Reading edits to a minibinder for DNA polymerase III subunit chi

The target, subunit chi from a Deltaproteobacteria bacterium: MRAYDGERDTLENGKYMTNLKIRADFFEVVSIKWELALCKYIEDAVERGERIYIWAESSQLAEYLDDLLWTYNESSFIPHARWNDCDISEPVAIGTTPGNPNDAMRLVVAGRVDPEQLCTGIEDYSYLVDFVQKRDESLTMHARARWSALSKAGVSVEFNAEADG

The starting binder, a 78-residue helical protein: GIPREQFLAIVAGLKATHKQNRAETERQIAEAKEELKGQGDKLAATLQQIKDDHGAKTDVLMAQYLEAKQLLEEEEAQ

Backbone model:
Amino acid sequence: MRAYDGERDTLENGKYMTNLKIRADFFEVVSIKWELALCKYIEDAVERGERIYIWAESSQLAEYLDDLLWTYNESSFIPHARWNDCDISEPVAIGTTPGNPNDAMRLVVAGRVDPEQLCTGIEDYSYLVDFVQKRDESLTMHARARWSALSKAGVSVEFNAEADG
Amino acid sequence: GIPREQFLAIVAGLKATHKQNRAETERQIAEAKEELKGQGDKLAATLQQIKDDHGAKTDVLMAQYLEAKQLLEEEEAQ
């Protein structure tokens, strides 16, 4: 029942729609898979001392990314853990629900996270990172839905074309 | 500096150590949760005993009242 507390999430309530102080960056990915782009982003951020929560679409994807972060680059060290029900201390946490288990300022969206649920789970973050796999129309359409929902929620959303080298 | 092979061995060791530390931490969390559940069960049992004891005391007082009331009614019926 929505004995609805209008203070929880009010995307439909213009009175509480504030200009969120969140910057969302959607990175275009063309030449590599978005999962690899995600790993490279995480590595760079952790080396800068940033803390990250990865919100994965499913437990299956979370498990895949957990393994990928250990294996994608033999010369990288990215301490991370799967979030279950207790806060964790690692600089990178991977979960499937809204929250902030490791005091992160950066939320990384992995896969088809529901656009409306996403908007309810961003209030404690300063940055949101998402990826758009250019050649996959289904992923692109879903990313557009997240972009639209975030824009309507007042998030400052930017598109970043893939930097070709 | 160090050779690349030595660096990669160091990183592999760090990864292995972190995985071991995470596994031990998760085991410790599970043990703590089980102890907390056990403490909760003990508390619930204690609260039930307190409730039962109070109920027994109340029953005694009601019995005393009903006995006294019967004696009064017998006296007034004479």

The site centers on the target's Trp70, the loop residues from Asn73 to Pro79, a strand carrying His80 and Ala81, and an acidic loop from Asp85 to Pro91. The binder meets it with its first helix. All structures and effects here come from computation, not from experiment. Each variant edits the parent, meaning the best binder so far.

Problem: How do Lys15Asn and Lys33Glu, both in the first helix, affect the starting design?

Solution: The predicted effect is negative, with no reliable pose. In the parent, Lys15 lies against target Trp70 and hydrogen-bonds to the backbone of Trp70, Asn73 and Ser76, while Lys33 pairs with target Asp85. Asparagine may be too short, and glutamate could repel Asp85.

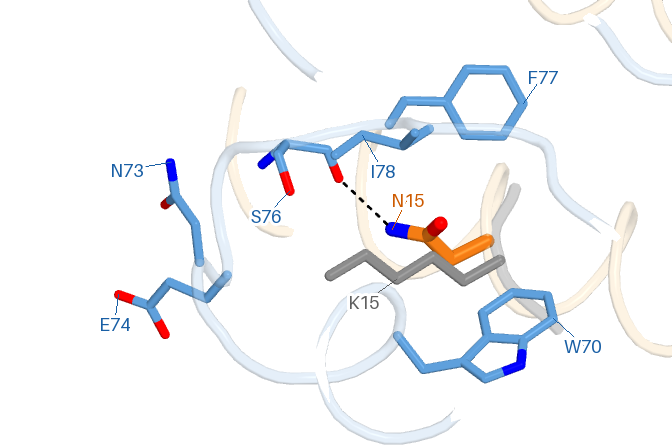
Lys15Asn near target Trp70, Asn73 and Ser76, with the old side chain gray, the new one orange and target residues blue. In every panel, a dashed line is a polar contact in that particular model; the text goes by what most predictions agree on, which may be fewer bonds.

Problem: What about Leu8His with Lys19Tyr?

Solution: This variant ranks worse, and its placement is uncertain. Leu8 rests on target Glu74 and Ser75, and Lys19 on target Trp70. Rigid rings may fit these spots poorly.

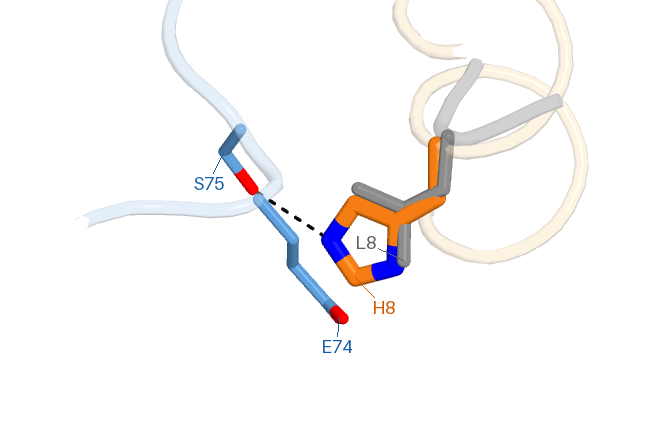
Leu8His beside target Glu74 and Ser75.

Problem: What follows from Val11Ala and Lys15Ala?

Solution: The pair underperforms in silico and finds no convincing pose. Alanine offers less to target Ser75 than Val11 does, and cannot make the side-chain hydrogen bonds of Lys15.

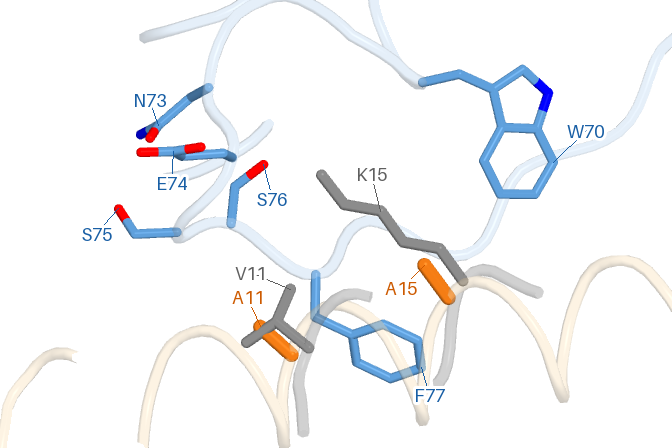
Lys15Ala and Val11Ala near target Trp70, Ser75 and Ser76.

Problem: How do Arg22Ala and Ile29Val fare?

Solution: They come out behind in the prediction, without a dependable pose. Arg22 lies against target Ala81 and forms a salt bridge with Glu90, whereas Ile29 only grazes target Cys86. Losing arginine is the likelier cost.

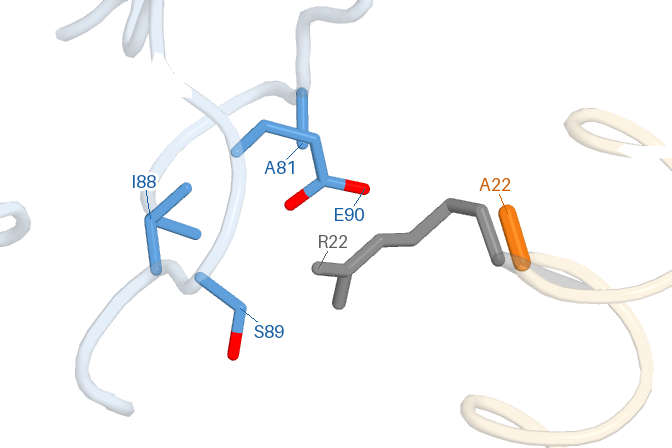
Arg22Ala near target Ala81 and Glu90.

Problem: What if Val11Ala accompanies Lys33Arg?

Solution: The calculation disfavors it and leaves the pose unresolved. Arginine keeps the charge that suits target Asp85, so suspicion falls on reduced packing against target Ser75.

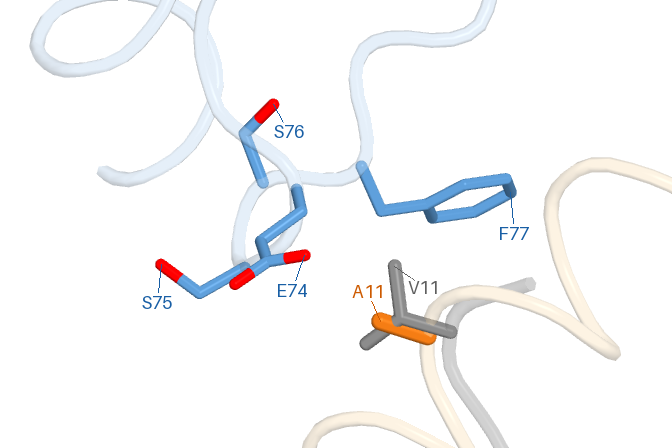
Val11Ala beside target Ser75 and its neighbors.

Problem: How does the parent respond to Lys19Met and Arg22Lys?

Solution: The variant ranks worse, with no trustworthy pose. Methionine could still lie on target Trp70, and lysine could still attract Glu90. Perhaps arginine's broad tip matters, or the charge at position 19.

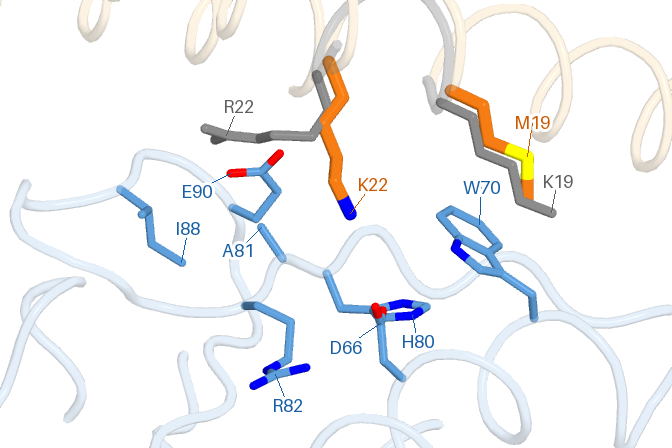
Arg22Lys and Lys19Met near target Trp70, Ala81 and Glu90.

Problem: What do Lys15Glu and Lys33His do?

Solution: The predicted effect is strongly negative, and no clear pose emerges. Glutamate cannot donate hydrogen bonds to the target's backbone oxygens as Lys15 can. Histidine, usually neutral, is also a weaker partner for target Asp85.

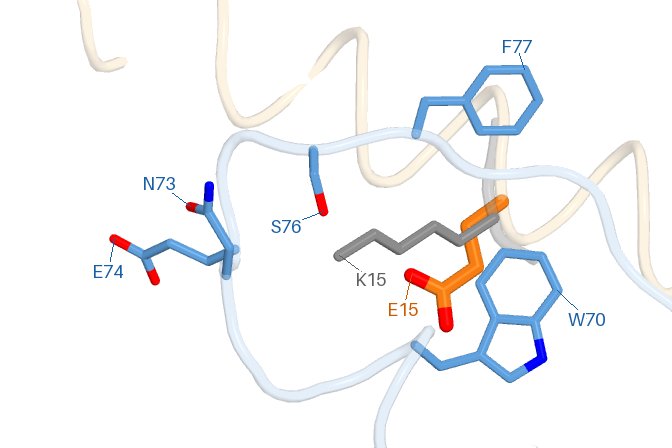
Lys15Glu near target Trp70, Asn73 and Ser76.

Problem: Where do His18Phe and Lys33Ser leave the design?

Solution: It ranks about level, and the parent stays. Phe18 keeps histidine's packing on target Trp70, Phe77, Pro79 and Glu90 and adds His80, but loses the hydrogen bond to Glu90. Ser33 gives up target Asp85, while binder Arg22 gains packing on Glu90. Gains and losses may cancel.

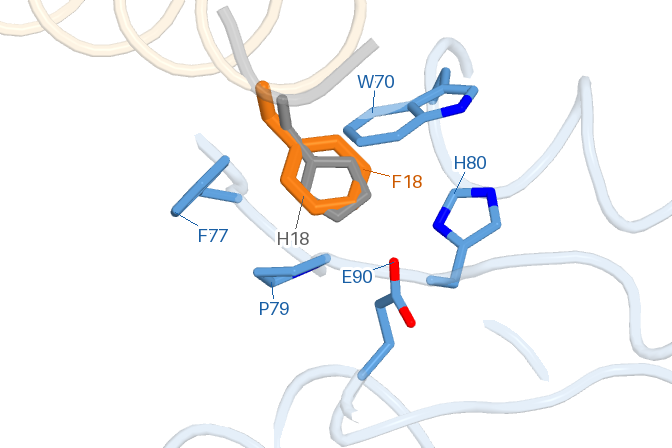
His18Phe among target Trp70, Phe77, Pro79, His80 and Glu90.

Problem: How does Arg22Ile fare alongside Lys33Glu?

Solution: It underperforms in silico, with its pose in doubt. Both edits remove positive charges facing the target's acidic loop, at Glu90 and Asp85, which plausibly weakens the attraction.

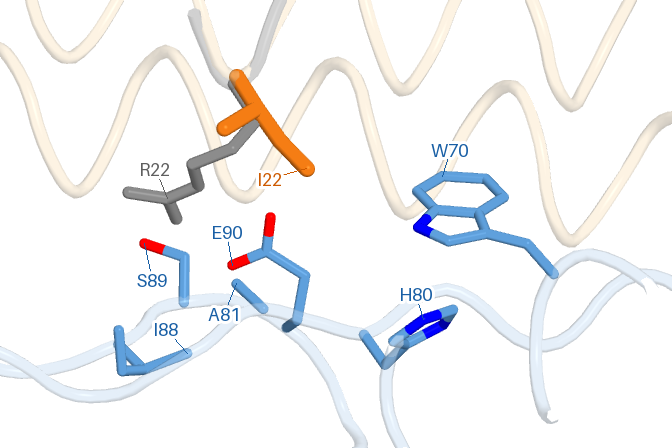
Arg22Ile near target Ala81 and Glu90.

Problem: And Lys19Ser with Lys33Ser?

Solution: The calculation disfavors this pair and cannot place it reliably. Ser33 was tolerated alongside Phe18, which suggests that the cost lies in shortening Lys19, whose long chain rests on target Trp70.

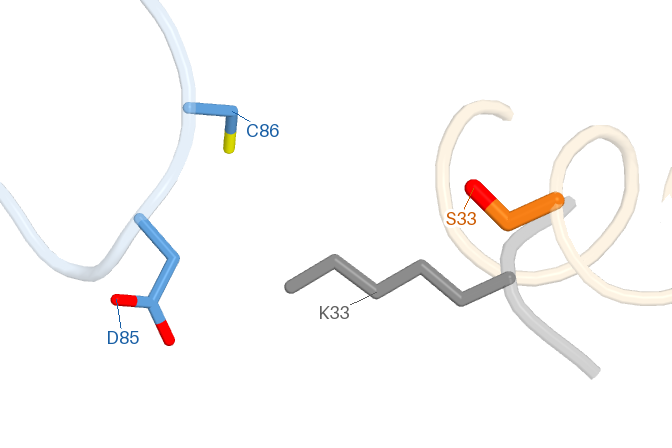
Lys33Ser near target Asp85 and Cys86.

Problem: What comes of Lys15Leu and Lys19Ile?

Solution: The variant falls far behind in the prediction and lacks a credible pose. Hydrophobic side chains might suit target Trp70, but leucine cannot replace the hydrogen bonds that Lys15 makes to the target's backbone.

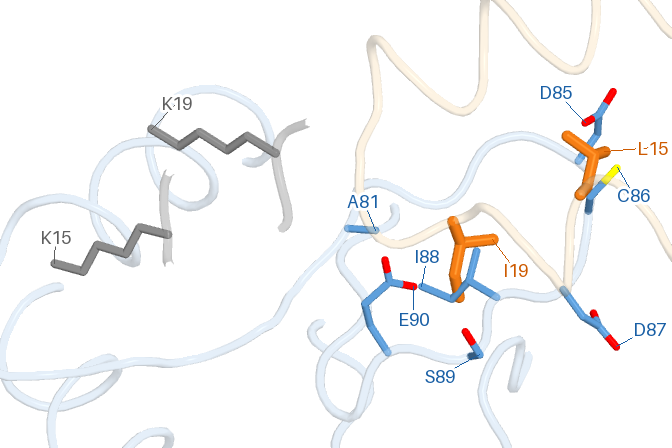
Lys15Leu and Lys19Ile, with the variant superposed on the parent's pose and target Ala81 and Asp85 through Glu90 drawn.

Problem: What do Lys51Leu and Tyr65His, both in the second helix, do?

Solution: The variant strongly outperforms in silico and becomes the parent. Neither old residue held a steady target contact. Leu51 now packs against target Asp87 and makes a backbone hydrogen bond to Ser89. His65 lies on target Phe77 and hydrogen-bonds to the Ser75 backbone.

Elsewhere, binder Lys15 gains target Phe77, binder His54 hydrogen-bonds to Glu90, and binder Thr58 meets Pro79. The gain probably comes from engaging the second helix, though neither edit can be credited alone.

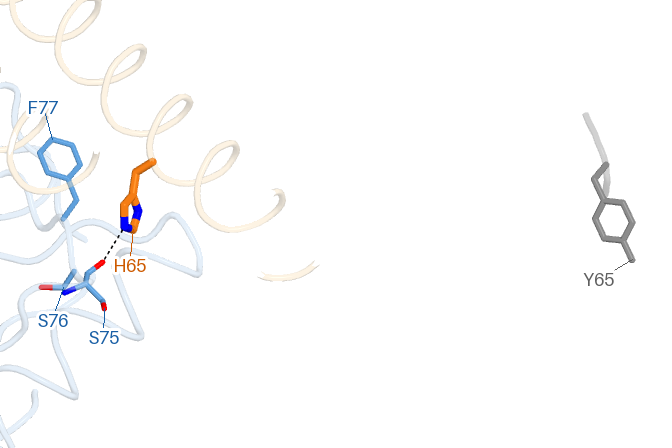
Tyr65His near target Ser75, Ser76 and Phe77, with the earlier binder superposed on the variant's pose.

Problem: How do Arg4Lys, in the first helix, and Met62His, in the second, affect this parent?

Solution: They rank far worse. Arg4 only brushes target Ser75, but Met62 covers target Phe77, Pro79 and Pro91, and neither replacement holds a contact. Binder Lys15 also loses Phe77, Lys33 loses Asp85, and Leu51 loses Asp87. Flexible, nonpolar methionine probably fits that hydrophobic patch better than polar histidine.

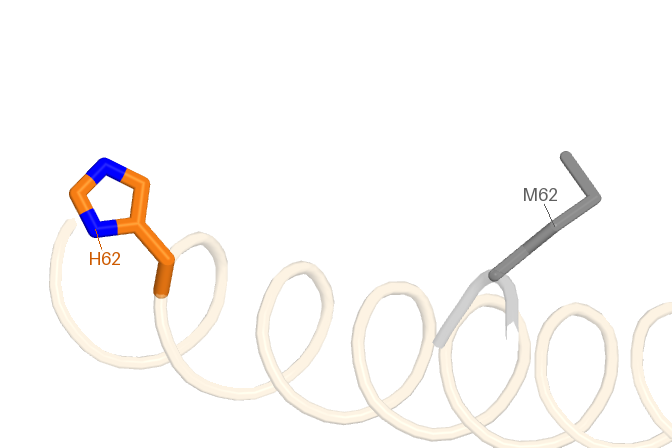
Met62His, with the earlier binder superposed on the variant's pose and no target residue near enough to draw.

Problem: What about Arg22Ser with Asp52Asn?

Solution: The calculation strongly disfavors them. Ser22 loses the packing on target Ala81 and the salt bridge, and scarcely reaches Glu90. Asn52 loses only a faint touch on target Ser89, so position 22 probably matters more.

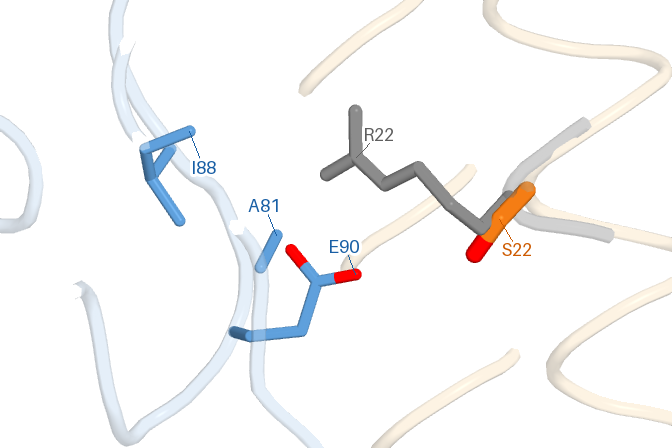
Arg22Ser near target Ala81, Ile88 and Glu90.

Problem: What follows from His18Tyr and Thr58Ile, one on each helix?

Solution: The predicted effect is positive, and this becomes the parent. Tyr18 keeps histidine's packing and its hydrogen bond to target Glu90, and adds one to the His80 backbone, using a hydroxyl that phenylalanine lacks. Ile58 extends threonine's packing from target Pro79 to Ser89 and Glu90, and binder Arg22 gains packing on Glu90. Either edit, or both, may be responsible.

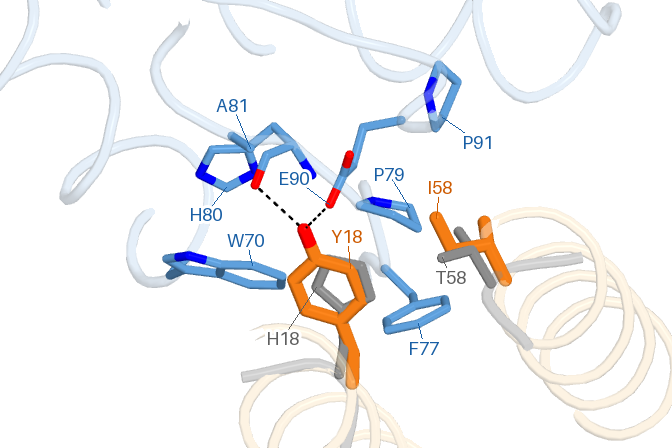
His18Tyr and Thr58Ile near target Trp70, Phe77, Pro79, His80 and Glu90.

Problem: How do Lys33Met and Asp52Glu compare with that parent?

Solution: The predicted effect is neutral, so neither is kept. Met33 drops the bridge to target Asp85, Glu52 still just skims Ser89, and binder Arg22 loses its packing on Glu90. The Asp85 bridge seems dispensable.

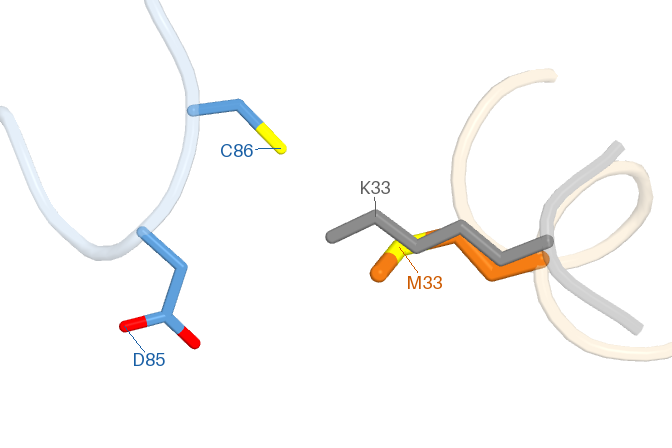
Lys33Met near target Asp85 and Cys86.

Problem: What do Val11Thr and Lys69Glu, again one on each helix, do?

Solution: They come out about even in the prediction, and the parent stays. Thr11, close to valine in shape, lightly touches target Glu74, Ser75 and Ser76. Glu69 turns a salt bridge with target Glu47 into a meeting of like charges. The contacts do not explain why this costs so little.

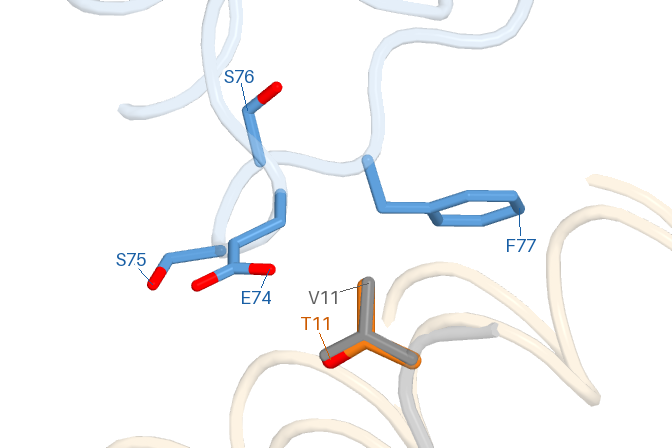
Val11Thr beside target Glu74, Ser75 and Ser76.

The best design overall carries His18Tyr, Lys51Leu, Thr58Ile and Tyr65His. It ranks far better than the start, with a confidently predicted interface.

Its sequence: GIPREQFLAIVAGLKATYKQNRAETERQIAEAKEELKGQGDKLAATLQQILDDHGAKIDVLMAQHLEAKQLLEEEEAQ

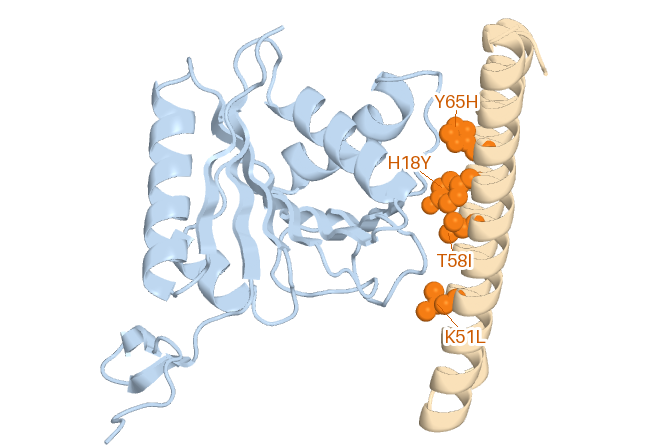
The final complex, with the target pale blue, the binder pale orange and side chains changed from the start as orange spheres.

The predictions favor a binder that engages this target with both helices. On the first, they favor lysine at 15 to hydrogen-bond with the target backbone near Trp70, lysine at 19 to lie on that tryptophan, and arginine at 22 to pair with Glu90. Position 18 suits an aromatic ring that can also hydrogen-bond, and position 11 a branched side chain.

On the second helix, they favor nonpolar side chains at 51, 58 and 62, against target Asp87, Pro79 and Phe77, and histidines at 54 and 65 to bond with target Glu90 and the Ser75 backbone.

Since edits came in pairs, individual roles remain inferences. The calculations argue against replacing Lys15, Lys19 or Arg22, shrinking Val11 to alanine, or putting histidine at 62. The outlying salt bridges from binder Lys33 and Lys69 appear more negotiable.